Mutations in a nanobody against a CXXX repeat peptide modification system protein

The target was a CXXX repeat peptide modification system protein from Bacillota, possibly a single domain of it: MNVKKIGKVNIGEKRAMEKIYNKRAALDELIFTICKESSPELYKKVSDDLNNAINEYNNWWKNISEKYNWIIGKDEYLILDFNTCDVIVEKLNSCENKI

The starting nanobody, numbered sequentially like the target, was: QVQLQESGGGLVQAGGSLRLSCAASERLRFIDYMGWFRQGPGKEREFAAAIEWIGEDTYYADSVKGRFTISRDNDKNTVYLQMNSLKPDDTAVYYCAALRKKFGASGPGDNLPVYWGQGTQVTVSS

Modelled complex:
């Protein structure tokens, strides 16, 4: 297994992100079922809710990284394992890895 | 598996225009932006433009502001780059990318490209 563990969050922190992740995932699926032309007000409402969930998602990562003083490279990103509460560093693949 | 395919590149005279297209092979999920990057001869790949996947906000590198316009068509899973007033310095391979927002990024160009296209050549002659 080629994973790099940078740390661990507590169960309360994991549960908070799990709730945010599920909300974002649900809204991400919902937005694609709405025809913007025929339902513009509903599309806007769902779009606004999705944007808010995206902000909550990114704020969780910001707050957690600051709390634990994690520093990652420019080509790296963090993944939370909901089963273990481990935070894993993955390396961003260069444009060449898409071939 | 998501694939991004660019088209619309070519040879154009300085002052001319081109419109690039980038089509995704399937619906994009958990993507914050679609964007364009470019790599000129002997240079590093650099950010050119991005558009929010769900919202309407657009972002441009200073070198292309006012000349390039990014747009998208959600129904076709396609993003476009309208390039006007082209200069020889715009000569580059243009890459489409799907981006996920990354903590600590100062702008869309610093975000996480999770999918890349293969690139399309744009050549601007004097």
């Amino acid at each position: 297994m080629n994973v790099k563990k940078i740390g661990k969050v507590n169960i309360g922190e994991k549960r908070a992100m799990e709730k945010i992740y599920n909300k974002r995932a649900a809204l991400d699926e919902l937005i694609f079922t709405i025809c913007k032309e025929s339902s513009p007000e509903l599309y806007k409402k769902v779009s606004d809710d999705l944007n808010n969930a995206i902000n909550e998602y990114n704020n969780w990562w910001k707050n957690i990284s600051e709390k634990y003083n994690w520093i990652i490279g420019k080509d790296e990103y963090l993944i939370l394992d909901f089963n273990t509460c481990d935070v894993i560093v993955e390396k961003l693949n260069s444009c060449e890895n898409k071939i | 598996q998501v694939q991004l395919q660019e088209s619309g590149g070519g040879l154009v005279q300085a002052g001319g225009s081109l419109r690039l297209s980038c089509a995704a092979s399937e619906r994009l999920r958990f993507i914050d932006y679609m964007g364009w990057f470019r790599q000129g001869p002997g240079k590093e790949r650099e950010f050119a433009a991005a558009i929010e996947w769900i919202g309407e906000d657009t972002y441009y590198a200073d070198s292309v502001k006012g000349r390039f316009t990014i747009s998208r068509d959600n129904d076709k899973n396609t993003v476009y780059l309208q390039m006007n007033s082209l200069k020889p310095d715009d000569t580059a391979v243009y890459y489409c990318a799907a981006l996920r927002k990354k903590f600590g990024a100062s702008g869309p160009g610093d975000n996480l490209p999770v999918y890349w296209g293969q690139g399309t050549q744009v050549t601007v002659s004097s």

All structures and effects on binding described here were predicted computationally, not measured in a laboratory.

Mutant 1 changed the starting nanobody's CDR3 from F to N at position 103 and L to R at position 112. F103 had rested against target K62 and S65, and L112 against target Y77 and L92. Predicted binding was greatly improved, and this became the template for further mutation. N103 hydrogen-bonded to target S65 and touched L78, while R112 kept the leucine's partners. A small polar residue may suit position 103, although either mutation could explain the gain.

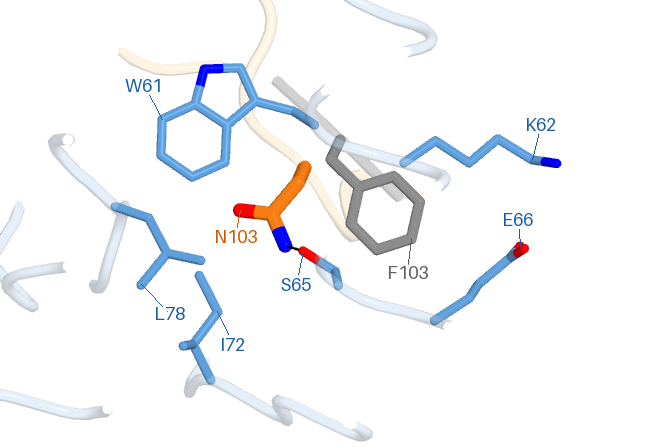
F103N near target K62, S65 and L78, with the old side chain gray, the new one orange and target residues blue. In every panel, a dashed line is a polar contact in that particular model; the text counts only contacts that most of the models share.

Mutant 2 combined D to G at position 32, in CDR1, with R to K at position 112. D32 had formed a salt bridge with target R24, and R112 had contacted target Y77 and L92. It ranked far worse and could not be placed reliably. Glycine's lack of charge is a plausible cause, though lysine may also have contributed.

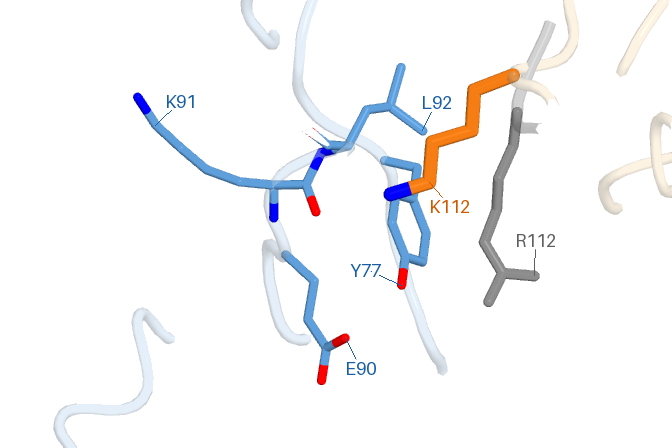
R112K near target Y77 and L92, overlaid on the template's pose.

Mutant 3 carried I to G at position 54, in CDR2, and N to D at position 103. Nanobody I54 had met target L50, N51 and I54, while N103 had bonded to target S65. The pair was predicted to be highly damaging, leaving the binding mode uncertain. Lost hydrophobic contact or a new charge beside target L78 could be responsible.

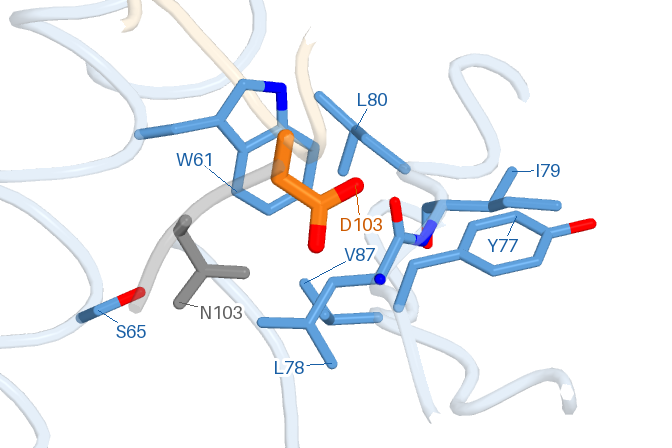
N103D near target S65 and L78, overlaid on the template's pose.

Mutant 4 changed N to G at position 111, a CDR3 site without persistent target contact. The modelled interface improved, and the mutation was kept. G111 made no lasting contact either, and hydrogen bonds from nanobody K102 to target E76 and nanobody N103 to target S65 disappeared. The contacts do not explain the gain; glycine may have eased the loop's conformation.

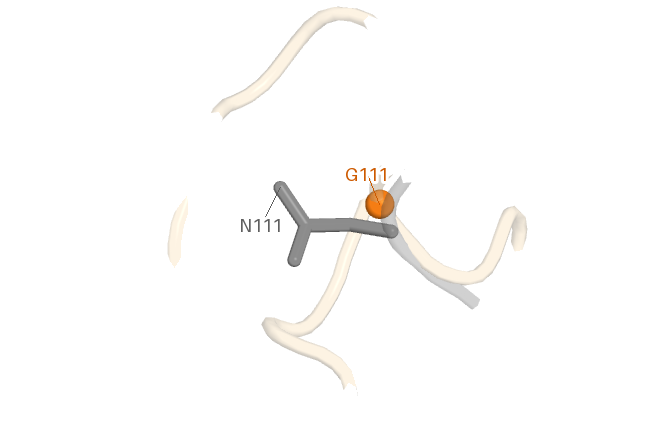
N111G, with no target residue close enough to draw.

Mutant 5 altered CDR1 from R to L at position 27 and R to P at position 29. Both arginines had touched target F32, with R27 bonding to its backbone and R29 forming a salt bridge with target E29. Predicted binding was sharply reduced, and no dependable arrangement emerged. Neither replacement can pair with an acid, and proline may have distorted the loop.

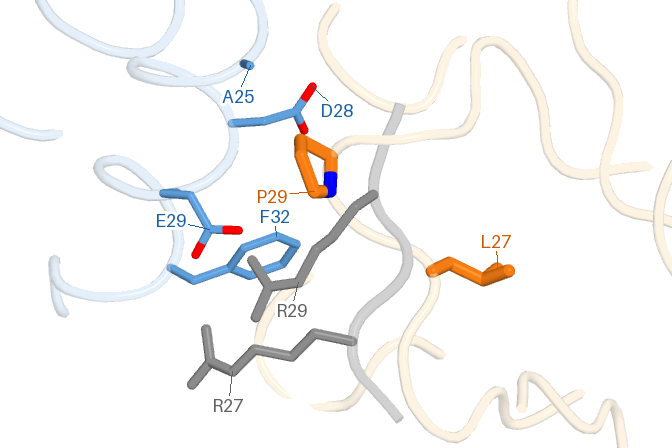
R27L and R29P near target E29 and F32, overlaid on the template's pose.

Mutant 6 introduced F to L at position 30 and K to R at position 102. F30 had lain against target Y21, R24, A25 and Y57, and K102 had bonded to the backbone of target K74. This design ranked worse. R102 bonded to the backbone of target G73 and E76, but L30 lost target Y57 and its backbone bond to D28. Leucine probably filled the aromatic ring's site less well.

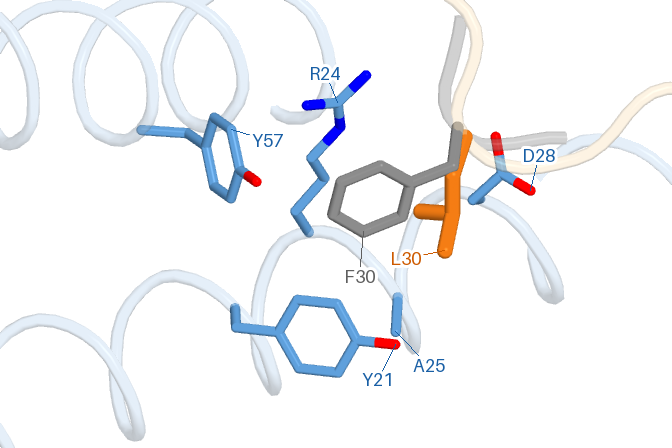
F30L among target Y21, R24, A25, D28 and Y57.

Mutant 7 paired K to S at position 101 with K to R at position 102. The lysines had touched target N58 and the backbone of target K74, respectively. The combination was predicted to be beneficial and became the template. S101 hydrogen-bonded to N58, while R102 bonded to the backbone of target G73 and E76 and lay along K74 and Y77. Arginine's branched end can bridge backbone carbonyls, but its contribution was not separated from serine's.

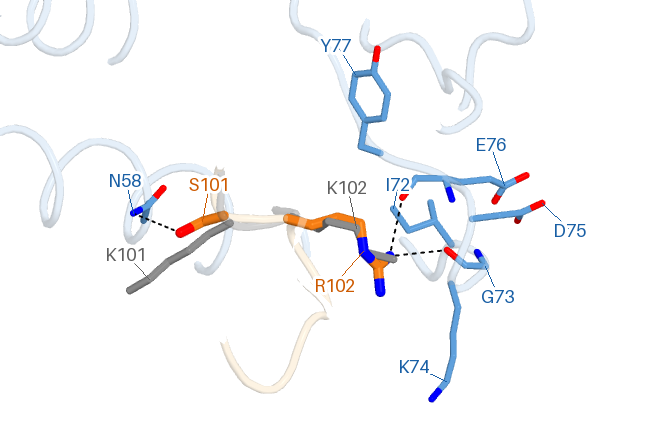
K101S and K102R near target N58, G73, K74, E76 and Y77.

Mutant 8 changed R to Y at position 102 alone, replacing the side chain that bonded to target G73 and E76. The modelled interface deteriorated severely, with no trustworthy placement. Tyrosine presumably could not reproduce arginine's hold on this stretch of backbone.

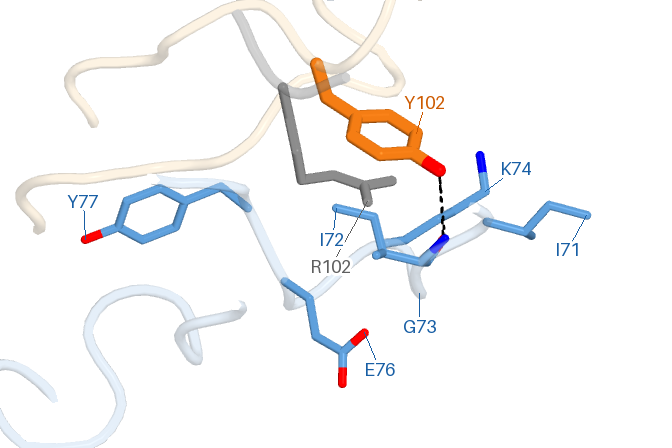
R102Y near target G73, K74, E76 and Y77.

Mutant 9 carried F to Y at position 30 and E to P at position 52, in CDR2. F30 had occupied the site between target Y21 and Y57, whereas E52 had only grazed target N51. It ranked far worse, and its position on the target was unresolved. The added hydroxyl may have crowded the site, or proline may have strained CDR2.

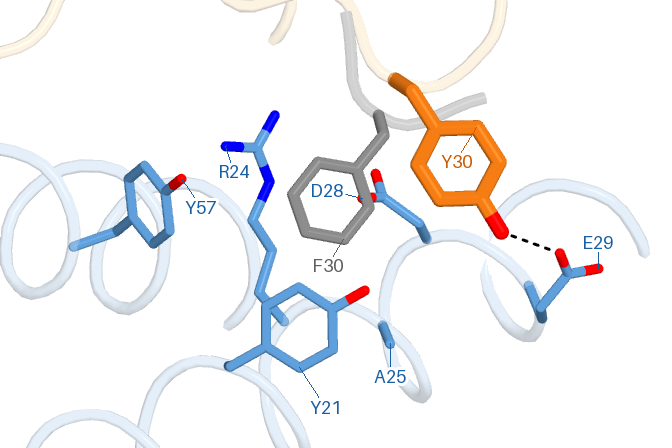
F30Y among target Y21, R24, A25 and Y57.

Mutant 10 changed R to H at position 102, where arginine had spanned target G73, K74, E76 and Y77. This was predicted to be strongly deleterious. The nanobody shifted, H102 retained only target Y77, and nanobody S101 and R112 lost their hydrogen bonds to target N58 and Y77. Histidine probably lacked the reach and bonding geometry to anchor CDR3.

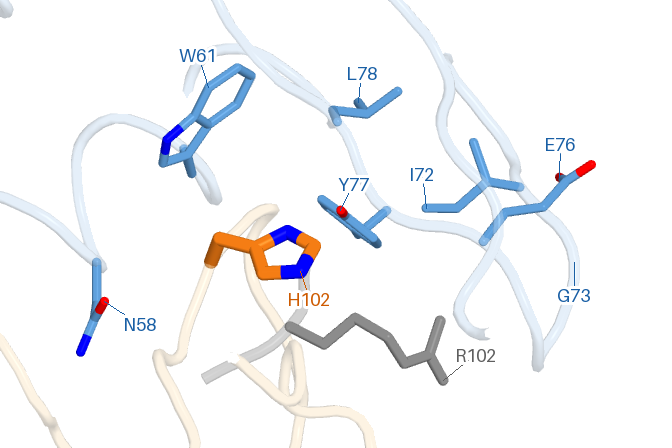
R102H near target G73, E76 and Y77.

Mutant 11 combined D to L at position 32 with I to T at position 54. In the template, D32 engaged target R24 and N58, and nanobody I54 met target L50, N51 and I54. Predicted binding was greatly reduced, without a credible docking geometry. A charged contact had become nonpolar and a nonpolar one more polar, and either mismatch might suffice.

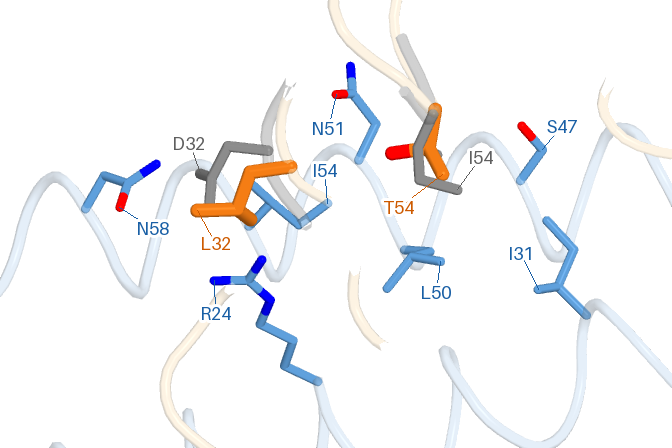
D32L and I54T near target R24, L50, I54 and N58, overlaid on the template's pose.

Mutant 12 changed F to N at position 30, whose ring had contacted target Y21, R24, A25 and Y57. It ranked far worse. N30 merely brushed target R24 and D28, and nanobody R112 lost its bond to target Y77. This single mutation suggested that the site needs a large hydrophobic surface.

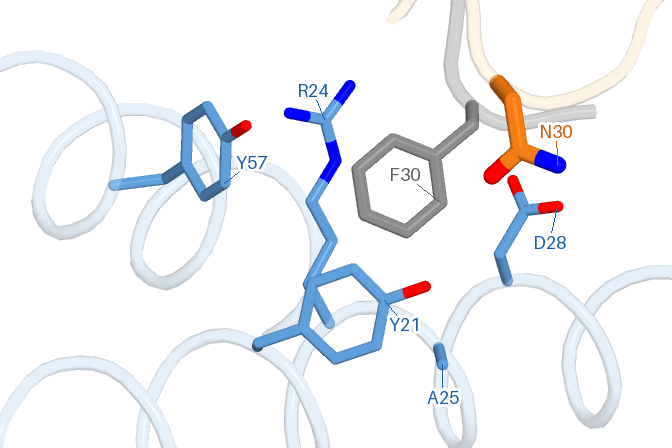
F30N near target Y21, R24, D28 and Y57.

Mutant 13 introduced R to K at position 29 and N to G at position 103. R29 had paired with target E29, while N103 by now lay against target W61 and L78 and bonded to the L78 backbone. The modelled interface deteriorated. K29 preserved the salt bridge, but G103 only skimmed target W61 and I72, and nanobody R112 lost its bond to target Y77. Removal of the asparagine side chain seems the likelier cause.

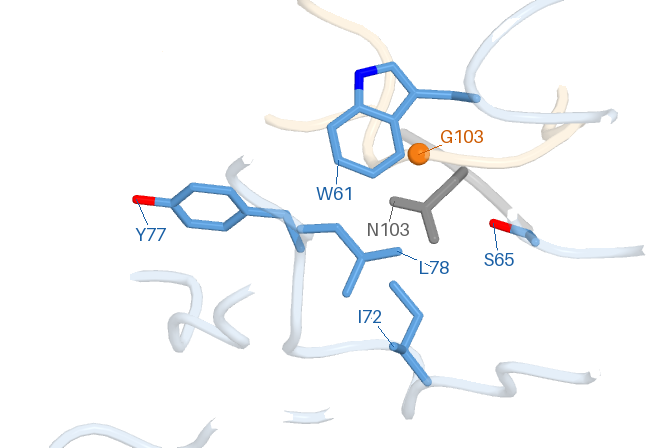
N103G near target W61, I72 and L78.

Mutant 14 carried S to A at position 101 and R to Y at position 102. S101 had bonded to target N58, and R102 to target G73 and E76. The pair was predicted to be very damaging, and no reliable complex resulted. Tyrosine alone had done likewise, so alanine's effect could not be judged.

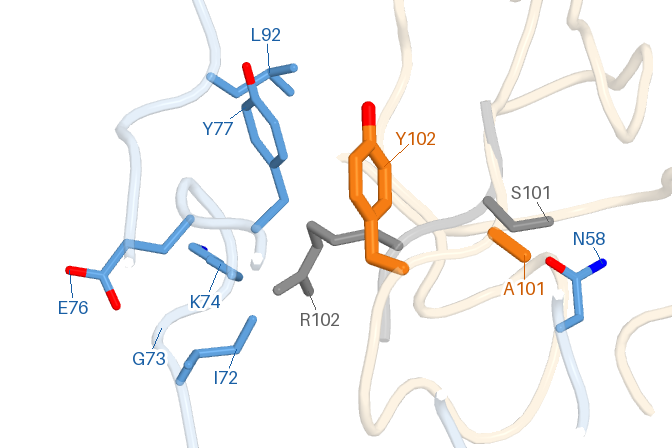
S101A and R102Y near target N58, G73 and E76.

Mutant 15 combined D to L at position 32 with S to R at position 101. Both original residues had hydrogen-bonded to target N58, and D32 had also paired with target R24. Predicted binding was much reduced, with the orientation left uncertain. Leucine cannot make those bonds, and arginine may have been too bulky beside N58.

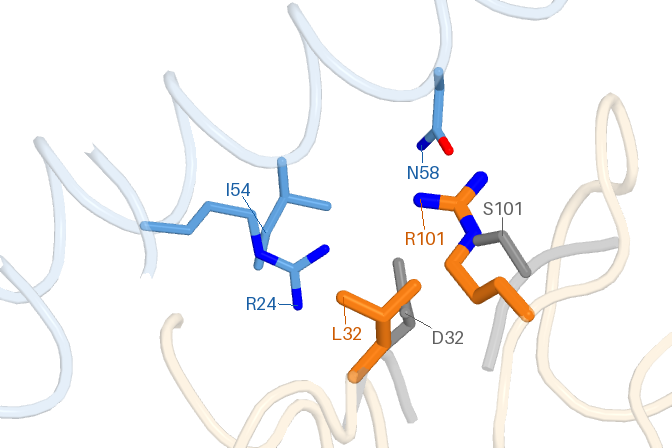
D32L and S101R near target R24 and N58.

Mutant 16 changed I to G at position 54 and R to W at position 102. The isoleucine had covered target L50, N51 and I54, and the arginine had held target G73 and E76. It ranked far worse and could not be docked with confidence. The loss was consistent with earlier rings at position 102, although glycine may have shared responsibility.

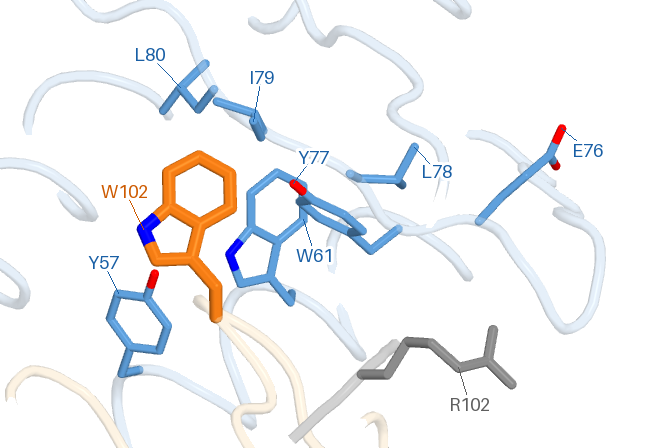
R102W near target E76, Y77 and L78, overlaid on the template's pose.

Mutant 17 introduced S to I at position 101 and N to T at position 103, whose original residues had bonded to target N58 and the L78 backbone. The modelled interface deteriorated greatly, yielding no clear binding mode. Isoleucine lacks a hydroxyl, and threonine may be too short to replace asparagine.

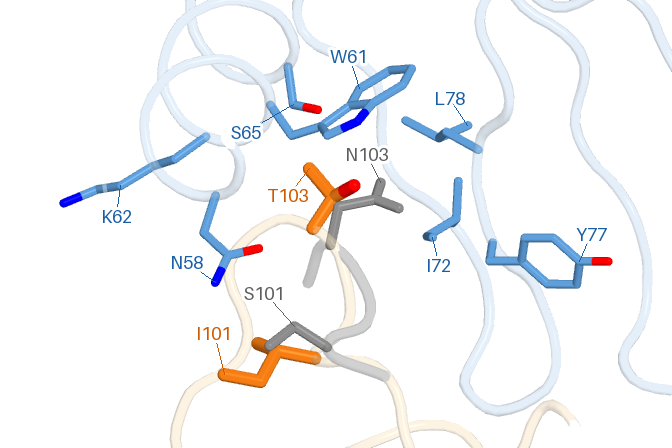
S101I and N103T near target N58, W61 and L78.

Mutant 18 paired D to V at position 32 with N to M at position 103. D32 had engaged target R24 and N58, and N103 target W61 and L78. This was predicted to be highly deleterious, with no convincing placement. Both replacements were nonpolar, so lost polar bonds at either site could explain it.

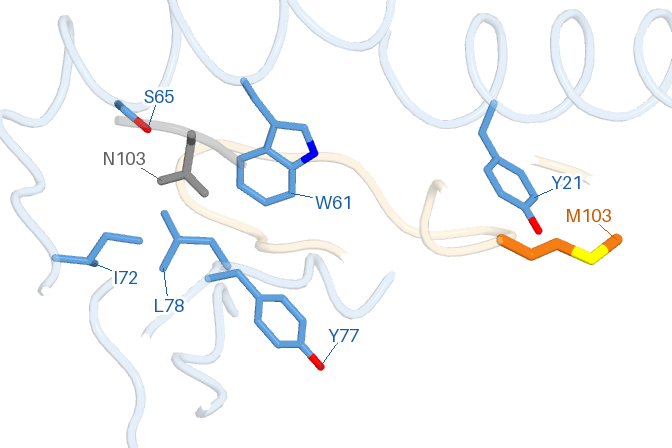
N103M near target W61 and L78, overlaid on the template's pose.

Mutant 19 carried W to I at position 53 and R to W at position 112. W53, in CDR2, had made no consistent target contact, while R112 had touched target Y77 and L92 and hydrogen-bonded to Y77. It ranked far worse. W112 kept both neighbours without the bond, I53 remained uninvolved, and nanobody F30 lost its backbone bond to target D28. Those losses may have mattered, or W53 may have supported the loops.

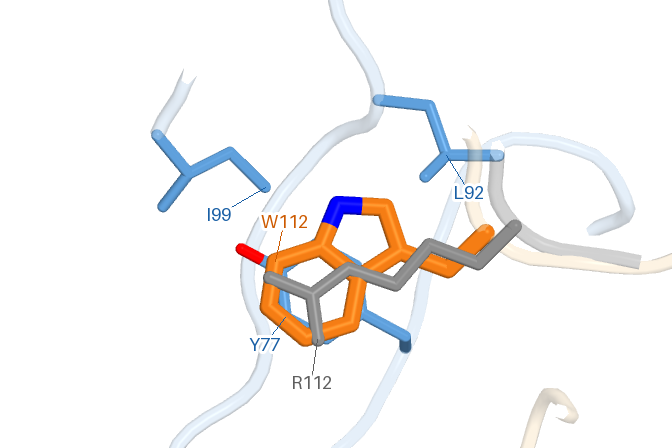
R112W near target Y77 and L92.

The best design was mutant 7, carrying K101S, K102R, F103N, N111G and L112R. It ranked far better than the start, with a confidently predicted interface: QVQLQESGGGLVQAGGSLRLSCAASERLRFIDYMGWFRQGPGKEREFAAAIEWIGEDTYYADSVKGRFTISRDNDKNTVYLQMNSLKPDDTAVYYCAALRSRNGASGPGDGRPVYWGQGTQVTVSS

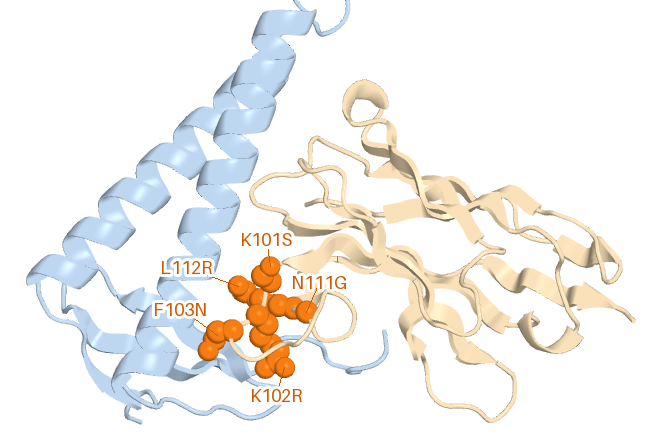
The final complex, with the target pale blue, the nanobody pale orange and mutated side chains as orange spheres.

Against the target's helices, the predictions favored nanobody F30 among target Y21, R24, A25 and Y57, an acid at position 32 for target R24, positive residues at 27 and 29 near target E29, and hydrophobic I54 against target L50 and I54. In CDR3 they favored small, polar S101 for target N58, R102 for the backbone of G73 and E76, N103 for W61 and L78, flexible G111, and R112 beside target Y77 and L92. Support was clearest at positions 30, 102 and 111, where mutations were made singly; the other preferences were inferred from pairs. The predictions argued against rings at position 102, smaller residues at 30 or 54, and nonpolar replacements for the polar contacts at 32, 101 and 103.